Q: How does a small helical binder grip a surface where hydrophobic side chains lie among arginines? The site belongs to a MarR family winged helix-turn-helix transcriptional regulator from Paraburkholderia, and the minibinder has 71 residues.

The target sequence: MHSKDHQSDYCFALRQASRHISKLYERHLSEAGITPTQFSILSTLGHCSSLTMAELAKAMVMDRTTLVRALQPLFRRGFVAVPAAGQNNRRLRVVLTSSGLTKLDEAAAHWAAAQASFERSFGPQQAVHLQSELFRMTNDVSDR

The starting binder: MLTWKERAEAIYERLKKNQKPPDYLSSFLLRLLVLYDEFDEEGASDEEMEELKEIYRERLKELIEEEKKNA

A model of the two together, with the target as the first chain:
């Protein structure tokens, strides 16, 4: 038992779990030179071809200011871009560049290693169930 | 009351004061994407939206030039 002074506190438990698993993924993804958040952004853009800032912020569960800060290193490194000026779209969209796709492909093996490491430690069946419950939790909040 | 173009320029000058090139340029370009969404939500005209696109084009050219200096 971690400590009998710790009351059941769902928020505290989630924060501790988040910090713990983030360290695991950071170790693996650092081999590709990106953070777990950066991987998630690149992966989302890889699946969606292009997104506005509002759409990407919603997909990342981030406010727009937080998303701007998270995107800046990816933009500077040339992994994401905004197609210029000549498009007739009313809104500008963020896209994954060919360099960004190459980085995403490189990182995917390290991400898979992190996934496998978590499943080995936590239990594969238990990890899948946990993920399902976490998505159910965030979907209920998102539906407000 | 400031126009959206004037608001964009104020954001640019604030970033330029607080950051080095090319960082203030990339920050501004990403912030401009947020302004586009806000403009559209507030009902900006096609002309106003085109003005913001022109600001984007200008600052992107500047960013490319700054990156060449630091290459």
């Amino acid at each position: 038992m971690h400590s009998k002074d710790h009351q059941s506190d769902y928020c505290f438990a989630l924060r501790q779990a988040s910090r713990h698993i983030s360290k695991l993924y950071e170790r693996h993804l650092s081999e590709a030179g990106i953070t777990p958040t950066q991987f998630s952004i690149l992966s989302t853009l890889g699946h969606c071809s292009s997104l506005t800032m509002a759409e990407l912020a919603k997909a990342m569960v981030m406010d727009r200011t937080t998303l701007v800060r998270a995107l800046q290193p990816l933009f500077r490194r040339g992994f994401v871009a905004v197609p210029a000026a000549g498009q007739n779209n009313r809104r500008l969209r963020v896209v994954l560049t060919s360099s960004g796709l190459t980085k995403l492909d490189e990182a995917a093996a390290h991400w898979a290693a992190a996934q496998a490491s978590f499943e080995r430690s936590f239990g594969p069946q238990q990890a899948v169930h946990l993920q399902s419950e976490l998505f159910r939790m965030t979907n209920d909040v998102s539906d407000r | 009351m400031l126009t959206w173009k004037e608001r964009a320029e104020a954001i640019y000058e604030r970033l330029k004061k607080n950051q080095k090139p090319p960082d203030y340029l990339s920050s501004f370009l990403l912030r401009l994407l947020v302004l586009y969404d806000e403009f559209d939500e507030e009902g900006a005209s096609d002309e106003e939206m085109e003005e913001l696109k022109e600001i984007y084009r200008e600052r992107l050219k500047e960013l490319i030039e700054e990156e060449k200096k630091n290459a």

A: It has to cover the nonpolar patch while accommodating the surrounding charge. The binder's second helix lays Leu29, Leu30, Leu33 and Val34 across a patch that includes target Met53, Val68, Leu71, Phe75 and Leu92. Its carboxylates meet target Arg64 and Arg76, both in helices, and Arg90 and Arg91 in a loop. All structures and binding effects here are computed, with nothing measured.

Q: With that design as the baseline, say whether mutating binder Arg31 to Leu, Asp40 to Glu and Tyr56 to Phe raises binding.

A: It doesn't; predicted binding falls. In the baseline, Arg31 grazes target Val68, Asp40 forms salt bridges with target Arg90 and Arg91, and Tyr56 rests against target Val82 and Leu92. The variant cannot be placed reliably, and no single mutation can be blamed.

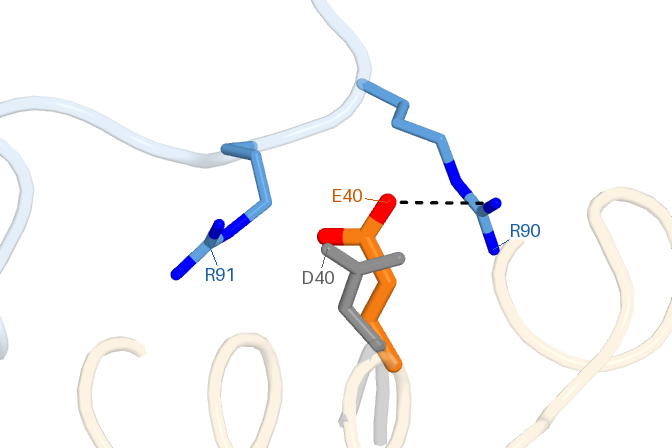
Asp40 to Glu beside target Arg90 and Arg91, with the old side chain gray, the new one orange and target residues blue. Only one of the repeated predictions is pictured each time, with dashes for its possible hydrogen bonds; some don't hold up in repeat predictions, and the text doesn't count them.

Q: Does Lys53 to Trp compromise recognition of the target?

A: Yes, predicted recognition suffers. From the third helix, Lys53 hydrogen-bonds to the backbone of target Gln87 and Asn89. A rigid indole probably cannot imitate that flexible reach, though the variant's position is uncertain.

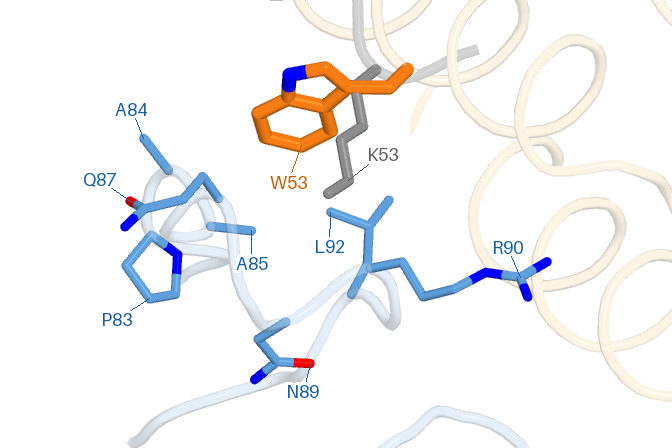
Lys53 to Trp near target Gln87 and Asn89.

Q: Is binding gained or reduced with Glu41 to Asp?

A: Neither; it is predicted to stay about level, and the baseline stands. Glu41 pairs with target Arg64, whereas the shorter Asp pairs with target Arg91. One salt bridge apparently substitutes for the other.

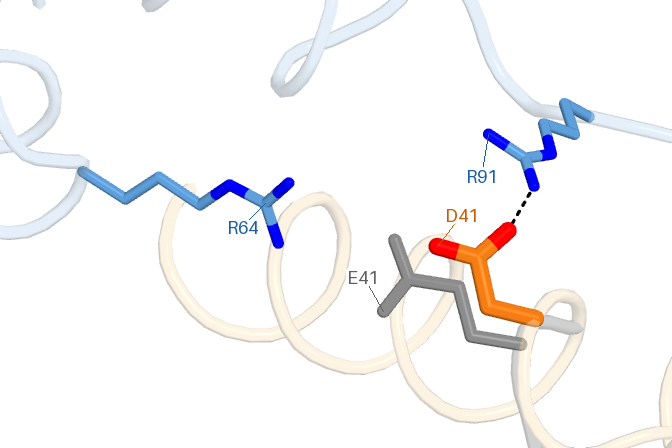
Glu41 to Asp with target Arg64 and Arg91.

Q: Would Tyr56 to Glu likely compromise the binder's hold?

A: Unlikely; the modelled hold stays much the same. Glu gives up the ring's packing against target Val82 and Leu92 and only brushes target Ala84 and Leu92. Other contacts shift both ways, and new ones from binder Leu33 to target Arg93 and Val94 may compensate. The baseline keeps Tyr.

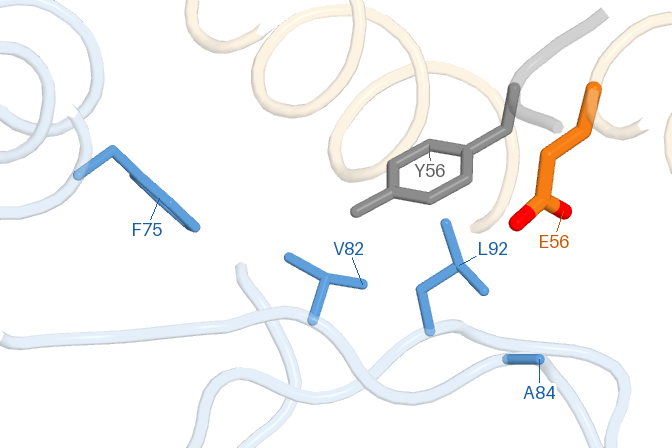
Tyr56 to Glu near target Val82, Ala84 and Leu92.

Q: Say whether Ser26 to Tyr raises binding.

A: It does in the prediction, and this becomes the baseline. Ser26 hydrogen-bonds to target Gln72 and touches target Phe75. Tyr loses that bond but lies against target Phe75 and Arg76. An aromatic ring offers a broad surface to both, which plausibly outweighs this loss and that of binder Asp23's backbone bond to the same glutamine.

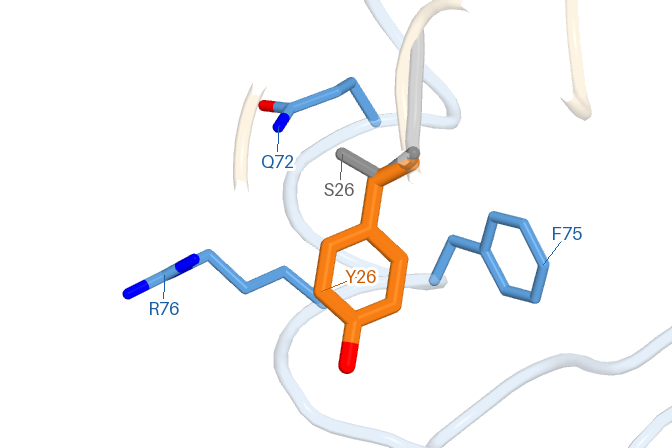
Ser26 to Tyr beside target Gln72, Phe75 and Arg76.

Q: Does Leu33 to Ala compromise recognition?

A: No, computed recognition improves, and Ala is carried forward. Leu33 contacts target Met53, Val82 and Leu92. Ala no longer reaches that valine, whose backbone gains a hydrogen bond from binder Tyr56. Although binder Tyr36 and Lys53 lose some loop contacts, the smaller side chain may let the surfaces settle together more comfortably.

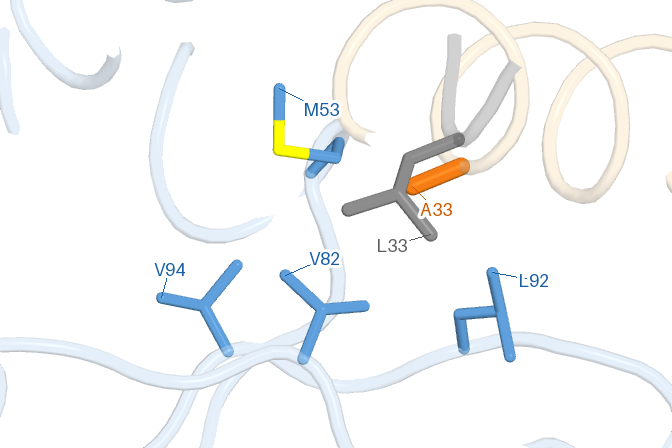
Leu33 to Ala among target Met53, Val82 and Leu92.

Q: Is binding gained or reduced with Glu41 to Gln?

A: Reduced, by prediction. In this baseline Glu41 bridges target Arg64 and Arg91, while Gln barely reaches the latter. Gln is similar in size but neutral, and Asp is tolerated here, so the negative charge seems to be what matters.

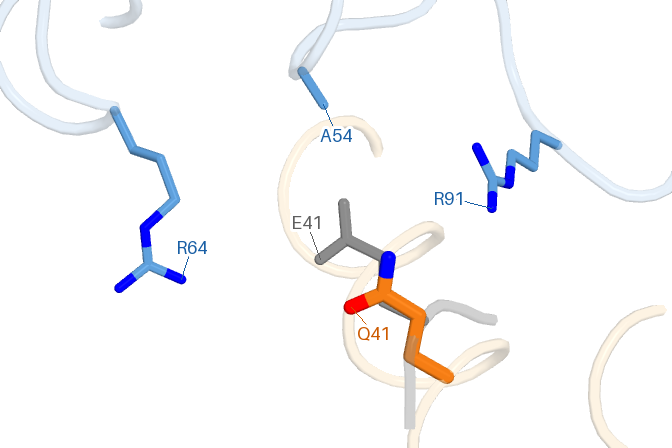
Glu41 to Gln with target Arg64 and Arg91.

Q: Would Ala44 to Thr likely loosen the hold?

A: Yes, a looser hold is expected. Either residue, in a binder loop, hydrogen-bonds through its backbone to target Arg90, so the contacts don't explain the decline.

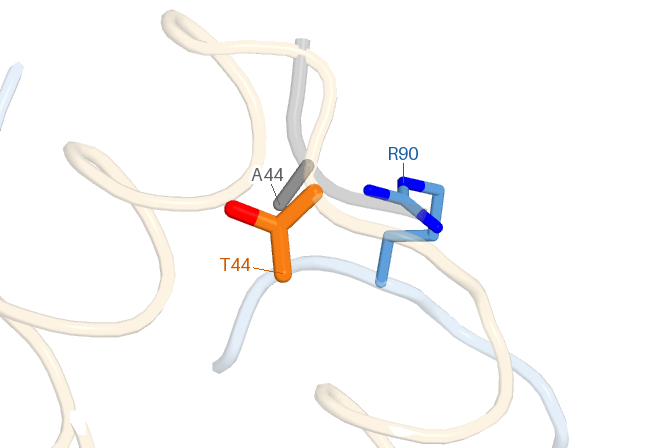
Ala44 to Thr beside target Arg90.

Q: Say whether combining Asp40 to Gln, Glu41 to Trp and Tyr56 to Ile raises binding.

A: It doesn't; predicted binding drops sharply, with no dependable bound arrangement. The variant removes acids that pair with target Arg64, Arg90 and Arg91, along with the tyrosine that bonds to target Val82. Lost charge pairing is a plausible cause, but the effects are inseparable.

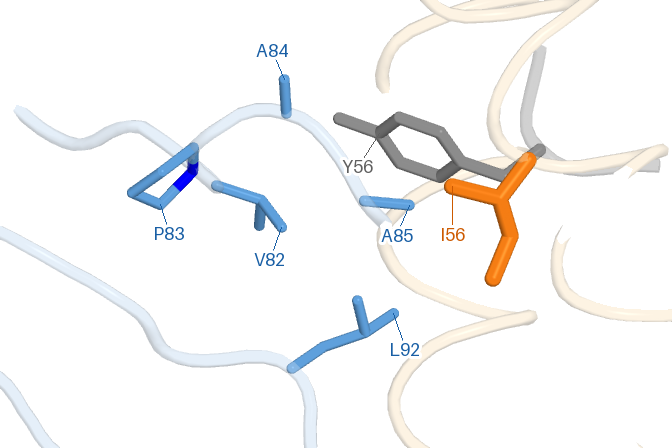
Tyr56 to Ile near target Val82, Ala84 and Leu92.

Q: Do Ala33 to Gly and Tyr36 to Ile together compromise recognition?

A: No, modelled recognition improves, and both enter the baseline. Gly only skims target Met53 and Leu92, where Ala sits against them. Ile keeps Tyr36's contact with target Leu92, a good aliphatic match, but drops target Arg90 and Arg91. Binder Leu30 now reaches target Met53, and binder Lys53 engages target Ala85 and Asn89. The benefit may come from that resettling, and neither mutation can claim it alone.

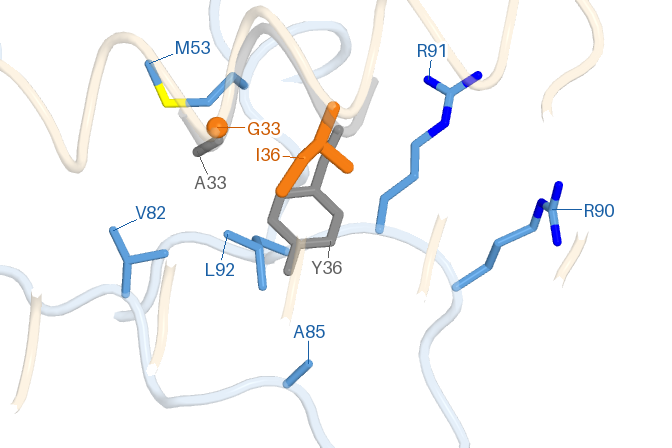
Tyr36 to Ile and Ala33 to Gly near target Met53, Arg90, Arg91 and Leu92.

Q: Is binding gained or reduced with Lys53 to Arg?

A: Neither; the prediction is about even, so Lys stays. Lys touches target Ala85 and Leu92 and bonds to the backbone of target Asn89, while Arg bonds to that of target Arg90. Either long, flexible donor seems to suit the loop.

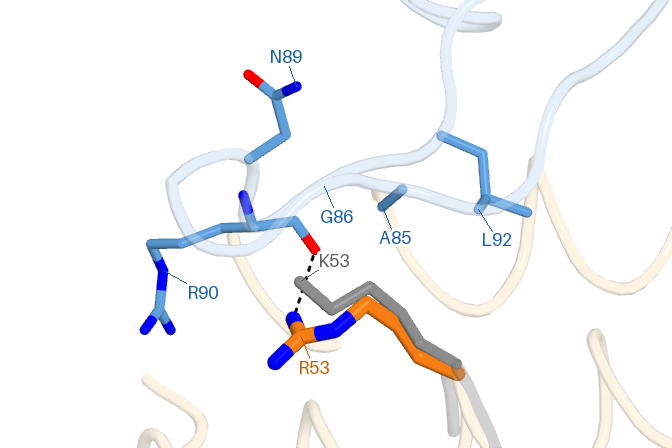
Lys53 to Arg near target Ala85, Asn89 and Arg90.

Q: Would Tyr26 to Phe with Leu30 to Trp likely compromise the hold?

A: Yes, the predicted hold is far weaker, and no clear placement emerges. Leu30 nestles among target Met53, Val68, Leu71, Gln72 and Phe75, where Trp may be too bulky. Phe retains a ring for target Phe75 and Arg76, but the missing hydroxyl could also contribute.

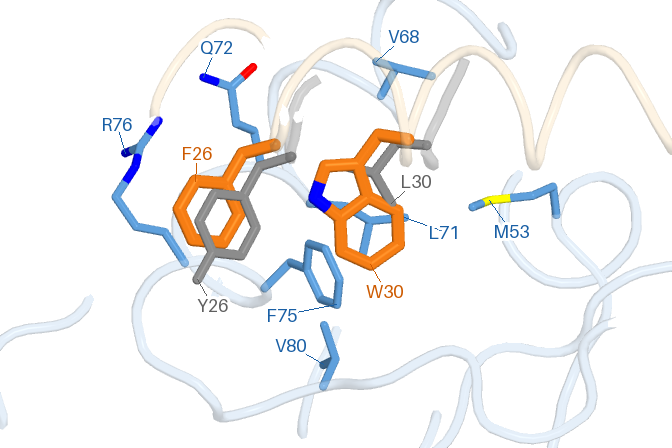
Leu30 to Trp and Tyr26 to Phe near target Val68, Leu71, Phe75 and Arg76.

Q: Say whether Glu38 to Asp, Asp40 to Glu and Met49 to Val together raise binding.

A: They don't; computed binding is much lower. Asp38 turns a faint contact with target Arg64 into a salt bridge, and Val49, like Met, touches target Arg90. However, binder positions 40 and 41 both lose their bridges to target Arg91. Net charge is unchanged, suggesting that carboxylate placement matters.

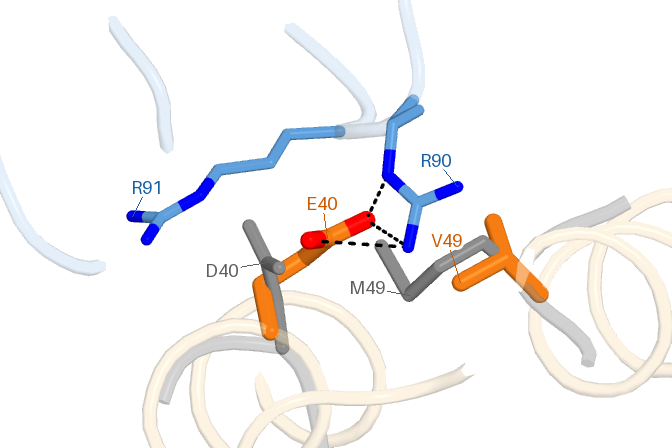
Asp40 to Glu and Met49 to Val beside target Arg90 and Arg91.

Q: Do Asp23 to Glu, Ser27 to Glu and Gly33 to Ala compromise recognition?

A: No, recognition is predicted to improve, and all three join the baseline. Glu23 keeps the salt bridge to target Arg76 and adds packing against it. Glu27 lies against target Gln72, which Ser scarcely reaches. Ala33, like Gly, makes only light contact. The longer acids may cover the target helix better, though their separate contributions are unknown.

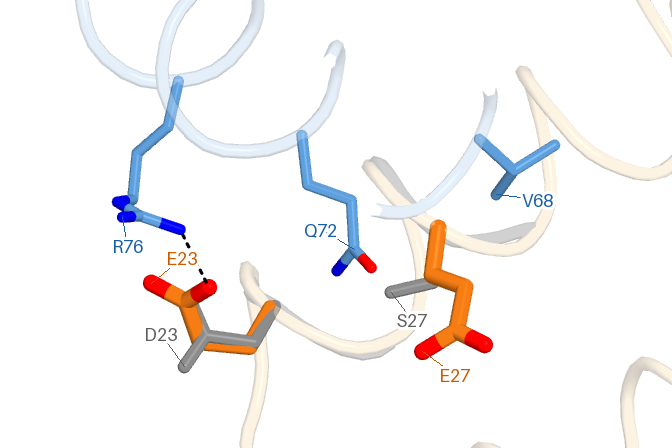
Asp23 to Glu and Ser27 to Glu near target Gln72 and Arg76.

Q: Is binding gained or reduced with Arg31 to Ile, Ala44 to Gly and Met49 to Lys?

A: Reduced, in the model. Ile31 contacts target Val68 more fully than Arg does, and Gly44 preserves the backbone bond to target Arg90. Lys49, though, puts a positive charge against that arginine in place of neutral Met. Repulsion is a reasonable suspect, as is extra loop flexibility from Gly.

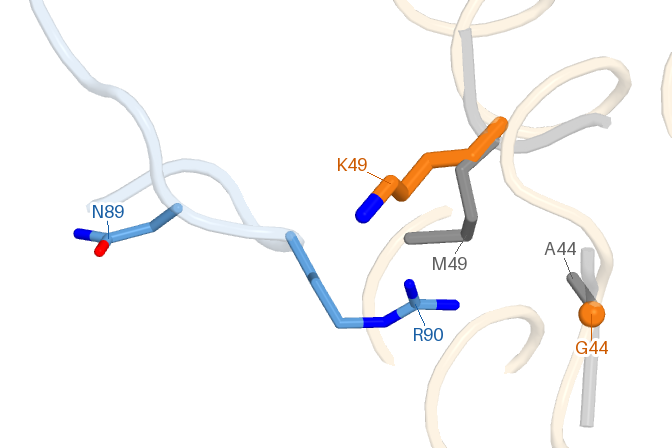
Met49 to Lys and Ala44 to Gly near target Asn89 and Arg90.

Q: Would Glu23 to Asp with Asp37 to Tyr likely weaken the hold?

A: Yes, it is expected to weaken. Asp23 retains the bridge to target Arg76 without the packing. Tyr37 lies against target Ala54, Arg64 and Arg91 but lacks Asp37's hydrogen bonds to the backbone of target Met53 and Ala54. A compact carboxylate suits backbone NH groups, and ring contact may be a poor exchange.

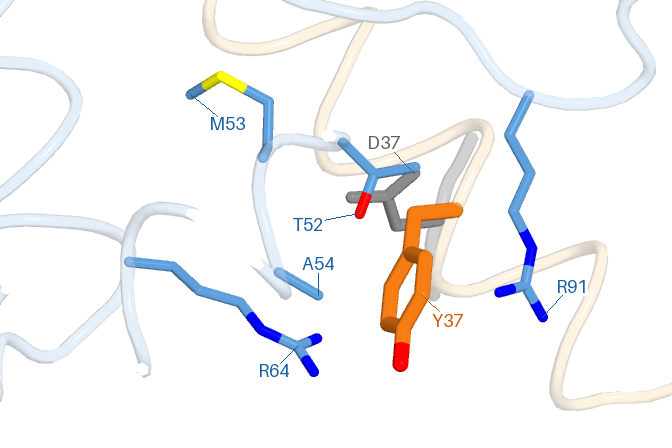
Asp37 to Tyr among target Met53, Ala54, Arg64 and Arg91.

Q: Say whether Ser45 to Tyr raises binding.

A: It doesn't; predicted binding falls steeply, leaving no trustworthy complex. Ser45 only grazes target Arg90, so lost contact hardly explains it. The binder loop may need a small residue to keep its shape or clear the target.

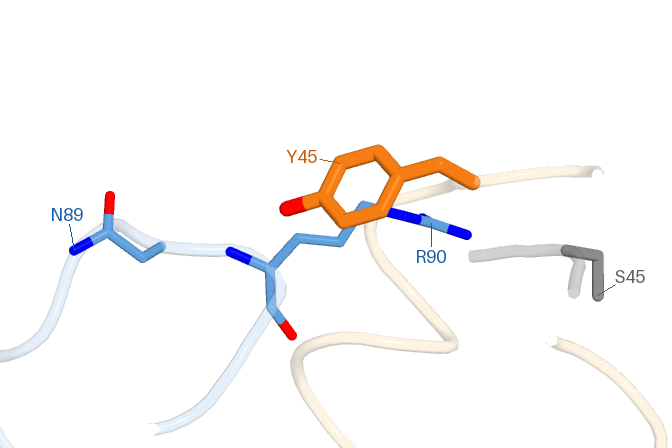
Ser45 to Tyr, laid onto the baseline pose, near target Asn89 and Arg90.

Q: Do Leu30 to Ile, Asp40 to Ile and Tyr56 to Val compromise recognition?

A: Yes, severely, according to the prediction. Ile30 keeps Leu's neighbours. Ile40 still touches target Arg90 and Arg91 but cannot form salt bridges. Val56 retains target Leu92 while losing target Val82 and Ala84. Much of the packing survives, so lost polar interactions may be important, although three β-branched residues could also strain the helices.

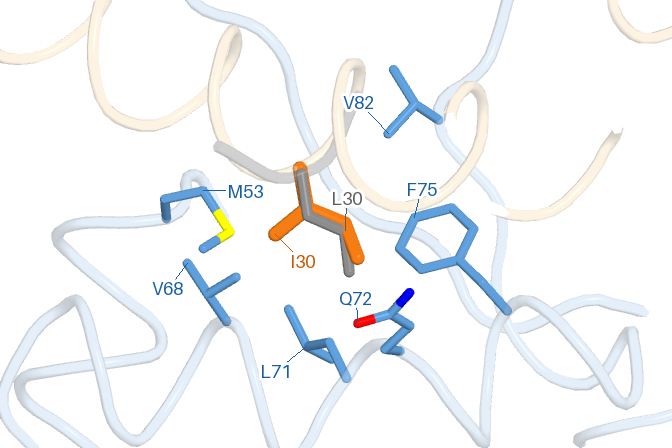
Leu30 to Ile among target Met53, Val68, Leu71, Gln72 and Phe75.

Q: Is binding gained or reduced with Glu41 to Ile and Tyr56 to Arg?

A: Greatly reduced in the model, which finds no convincing placement. Ile cannot reproduce Glu41's bridges to target Arg64 and Arg91, and Arg adds positive charge where Tyr56 meets nonpolar target Val82, Ala84 and Leu92. Either could hurt, and the baseline stands.

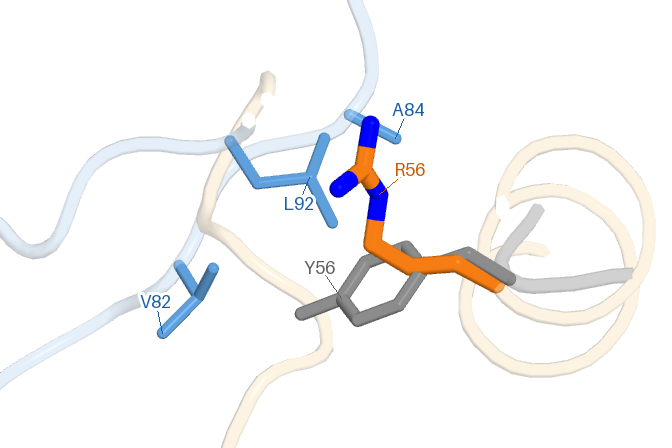
Tyr56 to Arg, laid onto the baseline pose, near target Val82, Ala84 and Leu92.

Q: Which design ranks highest overall?

A: The one carrying Asp23 to Glu, Ser26 to Tyr, Ser27 to Glu, Leu33 to Ala and Tyr36 to Ile. It is predicted to bind far better than the start, with a confidently modelled interface.

Its sequence: MLTWKERAEAIYERLKKNQKPPEYLYEFLLRLAVLIDEFDEEGASDEEMEELKEIYRERLKELIEEEKKNA

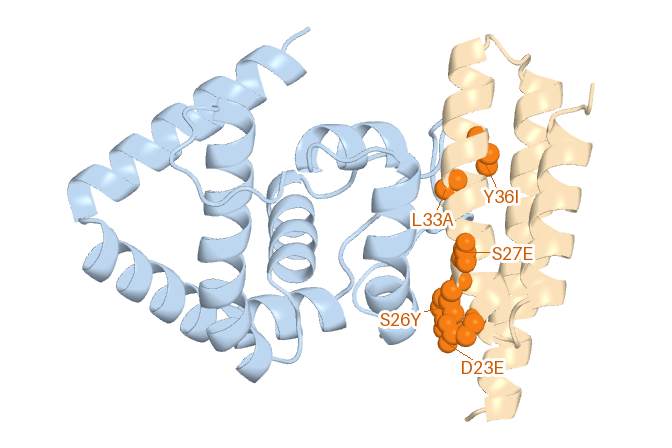
The whole final complex, with the target pale blue, the binder pale orange and side chains that differ from the start as orange spheres.

Q: What does this target want from a binder?

A: The predictions favor a closely fitted nonpolar centre: Tyr26 against target Phe75 and Arg76, Leu30 in the hydrophobic patch, and a small residue at binder position 33. Ile36 on target Leu92, and Glu23 and Glu27 along the target helix, are supported only in combinations.

Around that centre, they favor well-placed acids: Asp37 at the backbone of target Met53 and Ala54, Asp40 between target Arg90 and Arg91, and Glu or Asp at 41. Facing the target loop, they favor neutral Met49 and a flexible donor at 53. Tyr56 fits there too, although Glu is tolerated in the starting design.

They disfavor neutralizing binder position 41, Thr at 44, and large rings at 45 or 53. Combined variants also caution against bulk at 30 or 37, replacing Asp40, and adding positive charge beside target Arg90.